One acidic residue, an aspartate in a tight loop between two strands, dominated the surface where this antibody was posed. The target was an Activator of Hsp90 ATPase homologue 1/2-like C-terminal domain-containing protein from the Bacteroidota/Chlorobiota group, and the chain shown may be only one domain of it. Everything reported below, structures and outcomes alike, was computed from predicted complexes and their modelled interfaces; nothing was measured.

Target sequence: MSRSVSSSIEVSAHPFRALHAFVDLDMMRSWWRVERGLVQPRAGGVWALAWERTDAGFRYFESGIVKVYTPGAELVVDNVVYFNPEHPVFGPMRLRVLVRASDGGSVIHVTQDGYGDGAEWDWYYEAVRQAWPATLGLLKQWLEEHPE

Starting antibody, heavy-chain and light-chain variable domains: VH: DVQLQESGPSLVKPSQTLSLTCSVTGDSITRKGWSWIRKFPGNRLEYMGYVTKDGYTAYNPSLKSRISITRDTSKNQYYLDLNSVTTEDTATYYCANLSGDYWGQGTLVTVSA VL: DIVLTQSPATLSVTPGNSVSLSCRASQSDDDIFHWYQQKSHESPRLLIKFNNQLASGIPSRFSGSGSGTDFTLSINSVETEDFGMYFCQQPERDTATFGGGTKLEIK

Predicted structure:
């Protein structure tokens, strides 16, 4: 059906902290380089993140509506829309972040689905498929350098 | 090389507490998470619960009022206590690390009057 | 509550042939799945972790695939040592759920 991107990483952090990193703006400013945002981690809440401030505004923007937030376990963001100035607006999509306890701390499992068809969607799918492993690597590094 | 060995009684009477020990060699129990799994007659597996390397526990909701998993880091052992057993608790009990790479050989516990 | 339905319940195969075993989740999709083997009188053995990664020491004739609620374990060219029970597992917040198992037996 529609394509899905999945990526998993083990981090040395408690499940609550590992998932909290996806809803706390101070943390996301550090590990994900988010420059502006609003996140209301509850059903129906806003999930909105912006990157790379310019004189004309923010270059990249992602928004959605939180469907599920269970601390330490799961975040689901529905109706995800992504703006990139050199490409069409992508969406609607779904982002799901699962966190589970593991030997080394936690496993973070990210799934993003809802990709459409066509060349722009093919580009976006491949870009995200490569980006999530790298992005999770940044989160791992940051969490392990900042245990509090 | 990590090795796990279950020990404890093979026969327990109904209403008593089933208590099992898992002895771990080849690594410190503080470096991994540890779980208990059981296999019923008929080959059904049930995940019972775990303790993380940091001591956080989580239990299968169907067992939550009866189960306790604890550790003794000085003995490099962790334990299962299952209260108020019935004949339906008859199973082979396994200890394993959380990732599932290492398992004990299993110990059959029969609950019978 | 999540139920994992494995099919078929029993699969008879002649060594050398290839087989596929199915695991379907009753709810949730794109979740984490693991696959275990248990031969007679042995402990469970992890085969596949995180849907499609081979566990340490597992032969490459085993592979995992799938997405959404449908996941598959494939065994290419079954060997006599492969007969036994196969279980899928989904880790959950407080526990994990196992499927009912598929018995792989000689035809």
């Amino acid at each position: 059906m529609s394509r899905s991107v999945s990526s998993s990483i083990e981090v040395s952090a408690h499940p609550f902290r590992a998932l909290h990193a996806f809803v706390d703006l101070d943390m996301m400013r550090s590990w994900w380089r988010v420059e502006r945002g609003l996140v209301q981690p509850r059903a129906g809440g806003v999930w909105a993140l912006a990157w790379e401030r310019t004189d004309a505004g923010f270059r990249y923007f992602e928004s959605g509506i939180v469907k599920v937030y269970t601390p330490g376990a799961e975040l689901v963001v529905d109706n995800v829309v992504y703006f990139n100035p050199e490409h069409p607006v992508f969406g609607p999509m779904r982002l799901r972040v699962l966190v589970r306890a593991s030997d080394g701390g936690s496993v973070i499992h990210v799934t993003q689905d809802g990709y459409g068809d066509g060349a722009e969607w093919d580009w976006y799918y491949e870009a995200v498929r490569q980006a999530w492993p790298a992005t999770l690597g940044l989160l791992k590094q940051w969490l392990e350098e900042h245990p509090e | 090389d990590v090795q796990l060995q279950e020990s404890g009684p093979s026969l327990v009477k109904p209403s008593q507490t089933l208590s099992l020990t898992c002895s771990v060699t080849g690594d410190s129990i503080t470096r991994k998470g540890w779980s208990w799994i059981r296999k019923f007659p008929g080959n059904r597996l049930e995940y019972m619960g775990y303790v993380t390397k940091d001591g956080y526990t989580a239990y299968n909701p169907s067992l939550k009022s009866r189960i306790s998993i604890t550790r003794d880091t000085s003995k490099n052992q962790y334990y299962l206590d299952l209260n108020s057993v019935t004949t339906e608790d008859t199973a082979t009990y396994y200890c394993a690390n959380l990732s599932g790479d290492y398992w004990g050989q299993g110990t059959l516990v029969t609950v019978s009057a | 509550d999540i139920v994992l339905t494995q099919s078929p319940a029993t699969l008879s195969v002649t060594p050398g042939n290839s087989v596929s075993l199915s695991c379907r989740a009753s709810q949730s999709d794109d979740d984490i799945f693991h696959w275990y083997q248990q031969k007679s009188h042995e402990s469970p053995r992890l085969l596949i972790k995180f849907n499609n990664q081979l566990a340490s020491g597992i032969p490459s004739r085993f592979s995992g695939s799938g997405s959404g609620t449908d996941f598959t374990l494939s065994i290419n060219s079954v060997e006599t040592e492969d007969f036994g029970m196969y279980f899928c597992q989904q880790p959950e917040r407080d526990t994990a759920t196992f499927g009912g198992g598929t018995k792989l037996e000689i035809k």

Numbering runs sequentially along each chain. The aspartate is target Asp103, flanked by Ser102 and Gly104. In the starting design the heavy chain surrounded it: Lys32 packed against it, Asn97 and Ser99 hydrogen-bonded to it, and the backbones of Gly33, Leu98 and Ser99 did likewise, while heavy-chain Asp101 placed a like charge nearby. Heavy-chain Tyr50 and Leu98 packed on target Ala101. The light chain faced a more basic patch, where its Asp29, Asp30 and Asp31 formed salt bridges with target Arg94 and Arg96. Its Ile32 lay on His109, Phe50 on Ser8 and Val107, and Arg93 on Thr70 and Ala73. Substitutions were then tried in sequence, each on the current lead.

Trial 1 combined heavy-chain K53R/S99N with light-chain D31E. Lys53 had packed on target Gly104, Ser99 had hydrogen-bonded to Asp103, and light-chain Asp31 had bridged to Arg96. Against the starting design, the trio likely won on binding, and all three substitutions were carried forward. Arg53 gained hydrogen bonds to Ser12 and to the backbone of Gly104. Asn99 reached Glu10 as well as Asp103, and Glu31 bridged to both Arg94 and Arg96. Longer or more polar side chains on a polar, charged surface may explain the gain, though the three contributions cannot be separated.

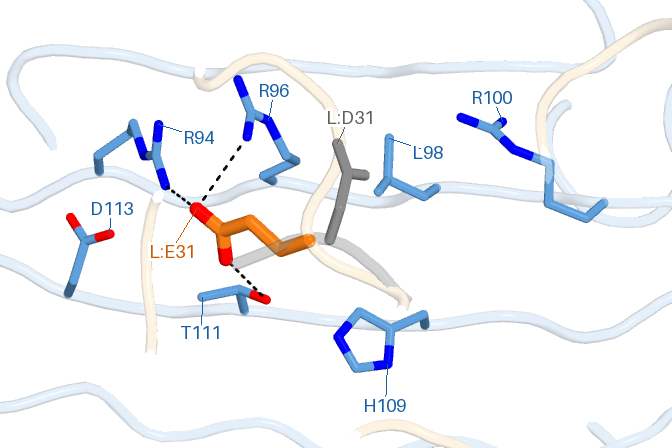
Light-chain D31E, with the old side chain in gray, the new one in orange and target residues including Arg94, Arg96 and Thr111 in blue. Here and below, any dashes link polar atoms that lie close in one sampled model; the description keeps to bonds found in a majority of the models.

Trial 2 combined heavy-chain L98F with light-chain E31T/E92I. Leu98 packed on target Ala101 and Ser102, Glu31 held its two arginine salt bridges, and Glu92 only grazed Arg100. On this binder, the set was predicted to bind the target far more loosely, and the current lead stood. The model did not settle on a reliable placement, so no new contacts can be read. Threonine carries no charge to offer the arginines, which is one plausible cause among three substitutions.

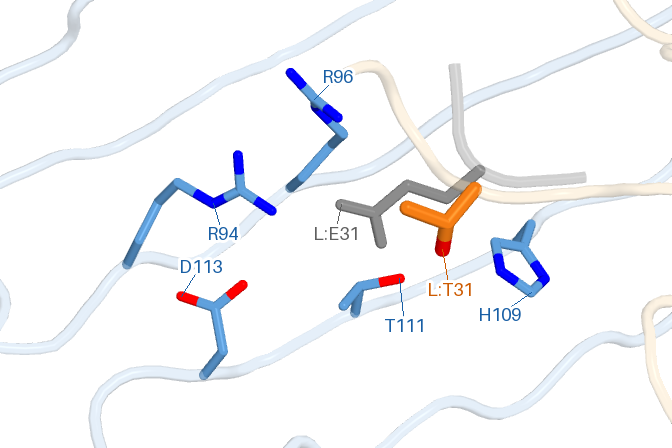
Light-chain E31T laid onto the earlier design's pose, near target Arg94, Arg96 and Asp113.

Trial 3 combined heavy-chain L98Y with light-chain S28N/Q53S. Leu98 had the same packing on Ala101 and Ser102 and a backbone hydrogen bond to Asp103; light-chain Ser28 and Gln53 made only marginal contact with Arg96 and Ser8. With these substitutions applied, binding to the target was presumably much reduced, and none was kept. Again the predicted complex was too uncertain to yield contacts. Tyrosine puts a polar hydroxyl where leucine had offered only hydrocarbon, a possible but unisolated reason.

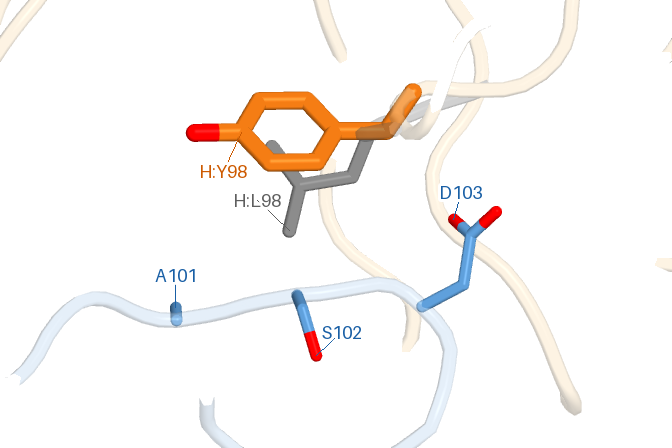
Heavy-chain L98Y beside target Ala101, Ser102 and Asp103.

Trial 4 combined heavy-chain Y50W/N97D/N99T with light-chain E92Q. Tyr50 packed on target Ala101, Asn97 hydrogen-bonded to Asp103, Asn99 bonded to both Glu10 and Asp103, and light-chain Glu92 lay at the edge of Arg100. Introducing the four into the binder was predicted to decrease its affinity for the target by a wide margin, and the current lead was unchanged. No trustworthy interface emerged. Asp97 would have set a second negative charge near Asp103, a likely source of repulsion, but the other substitutions share the suspicion.

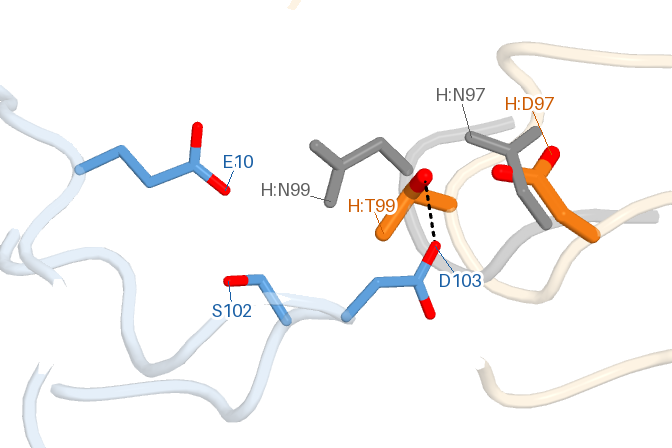
Heavy-chain N99T and N97D near target Glu10, Ser102 and Asp103.

Trial 5 combined heavy-chain D101E with light-chain I32L/P91L/E92Q. Asp101 sat close to target Asp103 with like charge, Ile32 packed on Leu98 and His109, Pro91 made a backbone hydrogen bond to Arg100, and Glu92 made slight contact there. Introduced into this binder, the group was a predicted improvement for binding, and all four substitutions joined the current lead. Glu101 still carried its like charge near Asp103, Leu32 kept to His109, and the backbone hydrogen bond to Arg100 passed from position 91 to Gln92. These modest rearrangements do not clearly explain the gain.

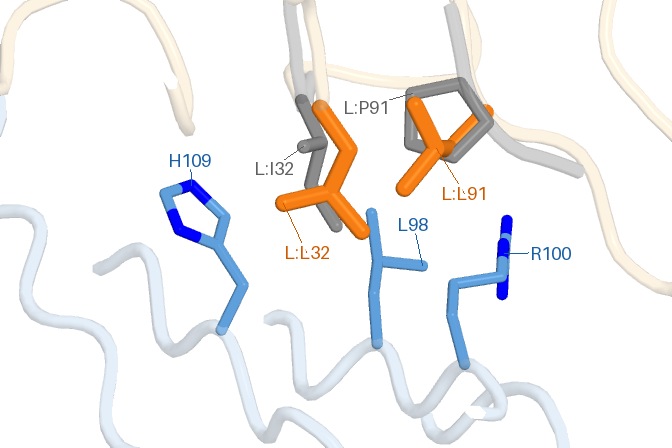
Light-chain I32L and P91L around target Leu98, Arg100 and His109.

Trial 6 tested heavy-chain N99M alone. The Asn99 side chain hydrogen-bonded to target Glu10 and Asp103, and its backbone also bonded to Asp103. Against the current lead, N99M likely lost on binding and was dropped. Met99 packed on Ser102 and Asp103 and kept the backbone hydrogen bond, but the side-chain hydrogen bonds were gone. A nonpolar side chain cannot replace them, which probably accounts for the loss.

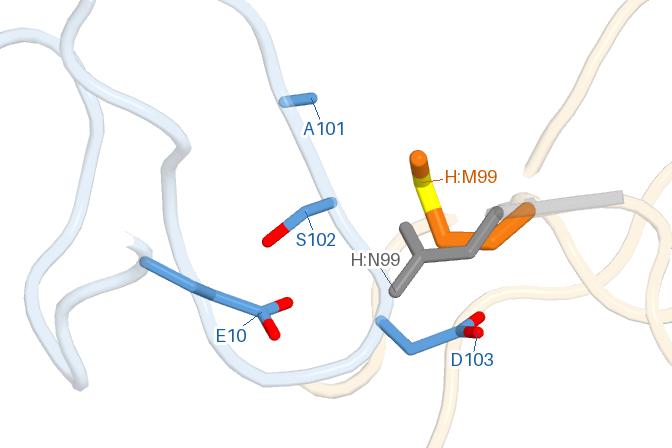
Heavy-chain N99M near target Glu10, Ala101, Ser102 and Asp103.

Trial 7 combined heavy-chain Y50K/Y56K/N99Y with light-chain Q53K. Tyr50 packed on target Ala101, Tyr56 on His14, and Asn99 bonded to Glu10 and Asp103, while light-chain Gln53 scarcely met Ser8. This combination was predicted to bind the target much more loosely, so the current lead stayed in place. The modelled complex lost its definition, leaving no contacts to compare. Losing the compact amide of Asn99 may have contributed, although the two heavy-chain lysines are equally open to blame.

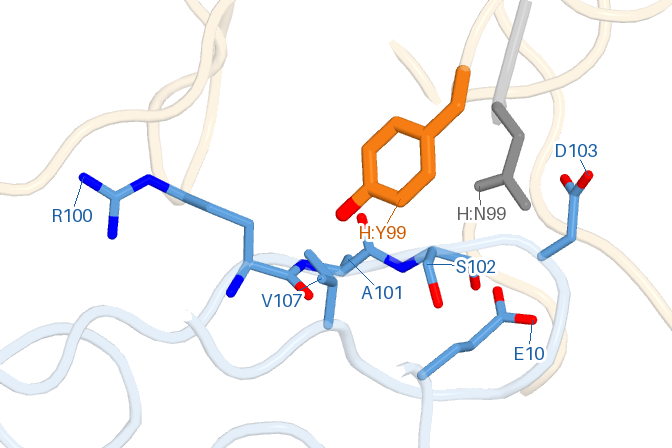
Heavy-chain N99Y laid onto the earlier design's pose, near target Glu10, Ser102 and Asp103.

Trial 8 combined heavy-chain R53K/E101D with light-chain L91D. Arg53 hydrogen-bonded to target Ser12 and the Gly104 backbone, Glu101 sat near Asp103, and light-chain Leu91 just met Arg100. With the three applied, binding was presumably reduced, and they were discarded. Lys53 only packed on Gly104. Asp91 gained a salt bridge with Arg100, but light-chain Asp30 gave up its own to the same arginine. The missing arginine hydrogen bonds probably mattered, since the new salt bridge replaced one already there.

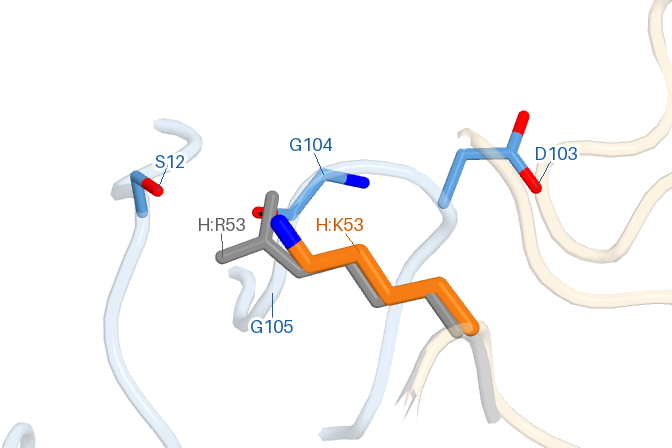
Heavy-chain R53K near target Ser12, Asp103, Gly104 and Gly105.

Trial 9 combined heavy-chain Y50F/L98F with light-chain L91I. Tyr50 and Leu98 both packed on target Ala101, Leu98 also met Ser102, and light-chain Leu91 touched Arg100 lightly. Introducing these substitutions was predicted to leave the affinity about unchanged, so the current lead was retained. Phe98 reproduced every contact of Leu98, and Ile91 packed on Arg100, but Phe50 held no steady contact. The hydrogen bond from Arg53 to Ser12 and the packing of Tyr56 on His14 also disappeared. The contacts alone would have suggested a loss, and they do not explain the near tie.

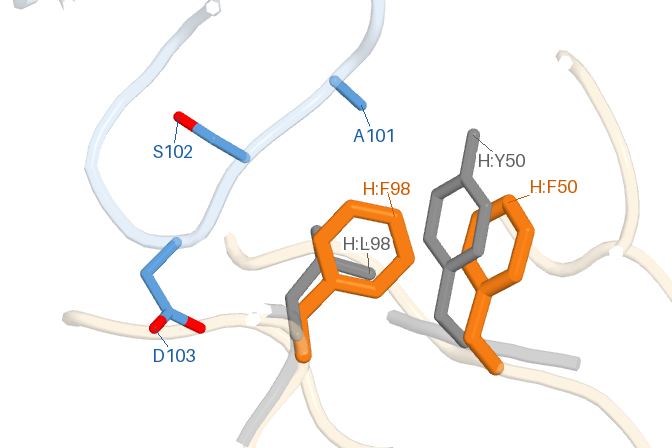
Heavy-chain L98F and Y50F around target Ala101, Ser102 and Asp103.

Trial 10 combined heavy-chain K32G/Y56R with light-chain S28Y. Lys32 packed on target Asp103, Tyr56 on His14, and light-chain Ser28 brushed Arg96. Introduced into this binder, the set was a roughly neutral change for binding by prediction, and it was not adopted. Gly32 and Arg56 made only fleeting contacts and Tyr28 none that lasted. Light-chain Phe50 gained packing on Glu10, while Arg53 lost its hydrogen bond to Ser12. The replaced side chains probably contributed little, or the small gains and losses cancelled.

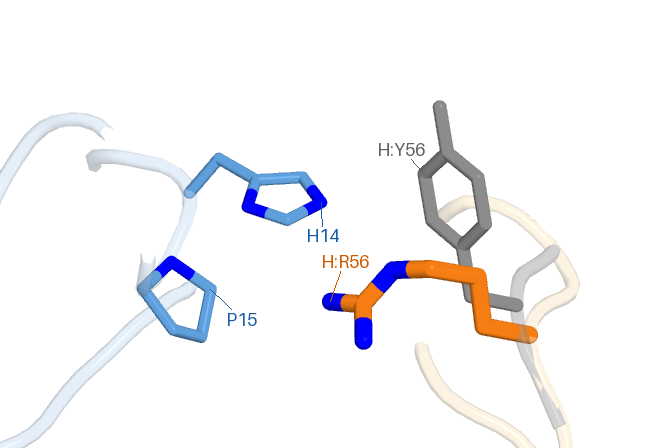
Heavy-chain Y56R beside target His14 and Pro15.

Trial 11 combined heavy-chain K32R/L98Q with light-chain N51Y/R93A. Lys32 packed on target Asp103, Leu98 on Ala101 and Ser102, and light-chain Arg93 on Ala73; Asn51 was peripheral to His109. Against the current lead, the four likely lost on binding by a large margin and were rejected. The prediction gave no dependable arrangement at the interface. Gln98 would set a polar amide against Ala101, where leucine had been nonpolar, and that is a reasonable suspect, though not an isolated one.

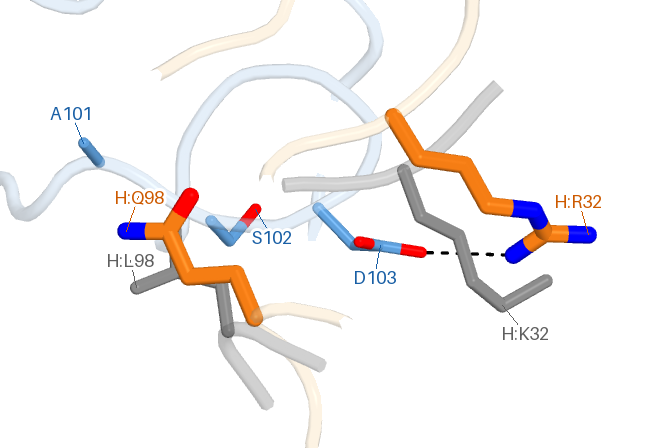
Heavy-chain L98Q and K32R near target Ala101, Ser102 and Asp103.

Trial 12 combined heavy-chain T52F with light-chain L32S/Q92Y/R93N. Thr52 hardly met target Ala101, while light-chain Leu32 packed on His109, Gln92 made a backbone hydrogen bond to Arg100, and Arg93 packed on Ala73. The combination was predicted to bind the target far more loosely, and the current lead held. Phe52 did pack on His14, Pro15, Ala101 and Gly105. However, Ser32 and Tyr92 lost steady contact, Asn93 became marginal, and polar contacts to Ser12, Glu10 and Arg100 vanished elsewhere. The added aromatic packing apparently did not repay those losses.

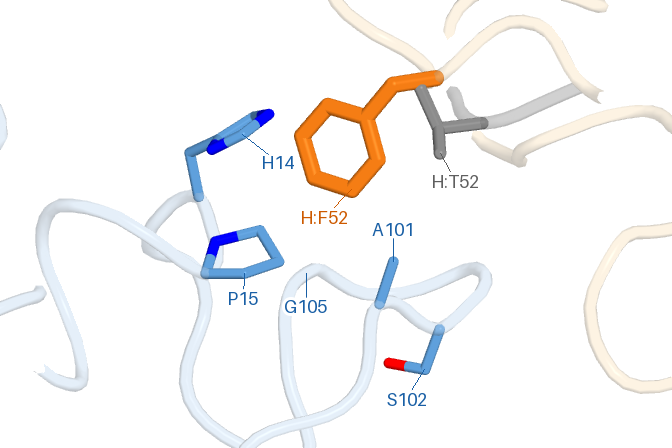
Heavy-chain T52F among target His14, Pro15, Ala101 and Gly105.

Trial 13 tested heavy-chain Y56E alone, replacing the tyrosine that packed on target His14. With Y56E applied, binding to the target was presumably enhanced, and the substitution was carried forward. Glu56 formed a hydrogen bond to His14, although light-chain Gln92 lost its backbone hydrogen bond to Arg100. An acidic side chain can pair well with a histidine, which is the likely reason for the gain.

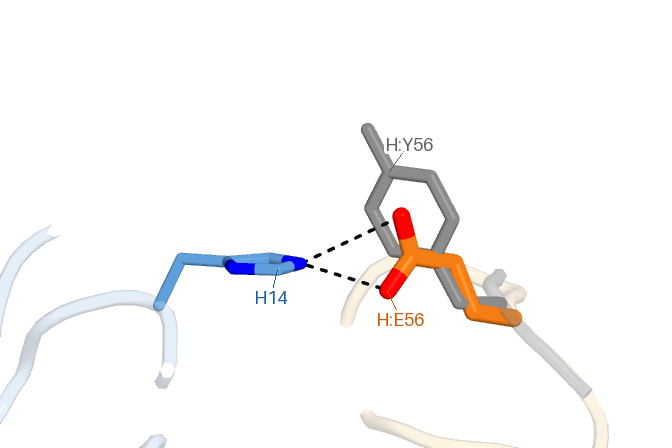
Heavy-chain Y56E beside target His14.

Trial 14 tested heavy-chain K32R alone, at the lysine that packed on target Asp103. Introducing it was predicted to leave the affinity for the target about unchanged, and Lys32 was kept. Arg32 still packed on Asp103 and added a salt bridge. Both side chains are positively charged, so the exchange perhaps altered little; the contacts do not show why the salt bridge brought no gain.

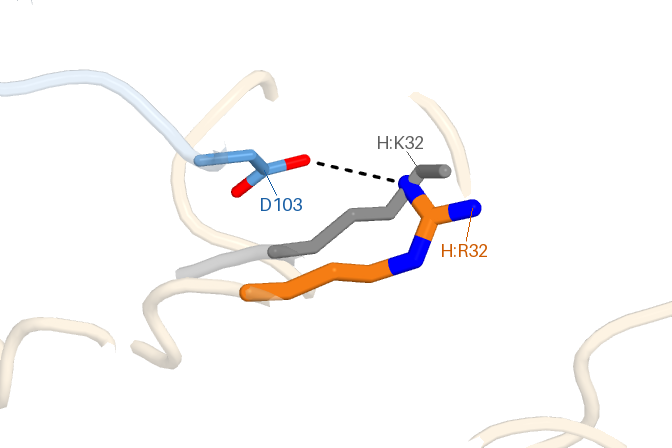
Heavy-chain K32R beside target Asp103.

Trial 15 tested light-chain R93P alone, at the arginine that packed on target Ala73. Introduced into this binder, R93P was a nearly neutral change for binding in the model, and Arg93 remained. Pro93 kept the packing on Ala73 and added Arg100, while the backbone of Leu91 gained a hydrogen bond to Arg100. Packing on a small nonpolar residue probably does not require the arginine's charge.

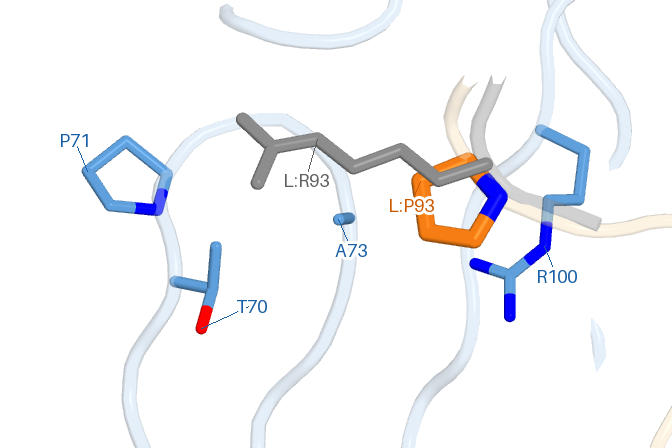
Light-chain R93P near target Thr70, Pro71, Ala73 and Arg100.

The overall best was therefore the design from trial 13, carrying heavy-chain K53R/Y56E/S99N/D101E and light-chain D31E/I32L/P91L/E92Q. It was predicted to be far better than the starting antibody, with a confidently modelled interface.

Final antibody, heavy-chain and light-chain variable domains: VH: DVQLQESGPSLVKPSQTLSLTCSVTGDSITRKGWSWIRKFPGNRLEYMGYVTRDGETAYNPSLKSRISITRDTSKNQYYLDLNSVTTEDTATYYCANLNGEYWGQGTLVTVSA VL: DIVLTQSPATLSVTPGNSVSLSCRASQSDDELFHWYQQKSHESPRLLIKFNNQLASGIPSRFSGSGSGTDFTLSINSVETEDFGMYFCQQLQRDTATFGGGTKLEIK

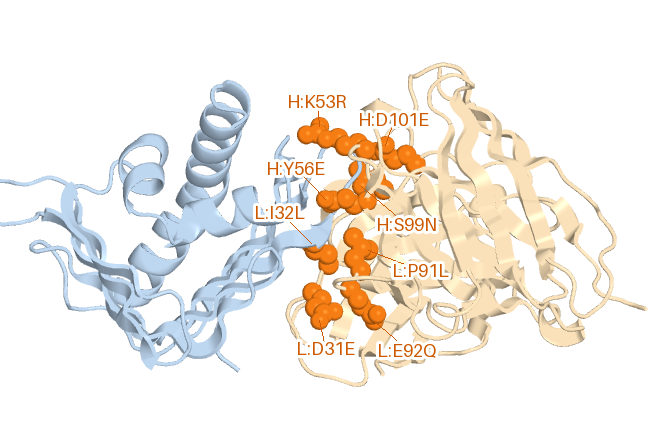
The whole final complex, with the target in pale blue, the binder in pale orange and the side chains that differ from the start as orange spheres.

Taken together, the predictions favored a heavy chain that surrounds target Asp103 with hydrogen bonds. The clearest evidence was at heavy-chain position 99, where asparagine, reaching both Glu10 and Asp103, outperformed methionine in a direct comparison; threonine and tyrosine appeared only in failed combinations. Position 56 favored glutamate facing His14 over tyrosine, also in isolation. Position 53 seemed to prefer arginine to lysine, but always alongside other changes. Position 98 called for a nonpolar side chain on Ala101: leucine served well and phenylalanine was tolerated in one combination, whereas tyrosine and glutamine occurred only in sets that failed. Position 32 was permissive, since arginine matched lysine.

On the light chain, an acidic residue at position 31 suited Arg94 and Arg96, and a nonpolar one at position 32 suited His109, though neither was tested alone. Position 93 accepted proline as readily as arginine. The predictions advised against giving up the side-chain hydrogen bonds at heavy-chain position 99 and, more tentatively, against adding negative charge at heavy-chain position 97, placing polar groups at position 98, or removing the acid at light-chain position 31.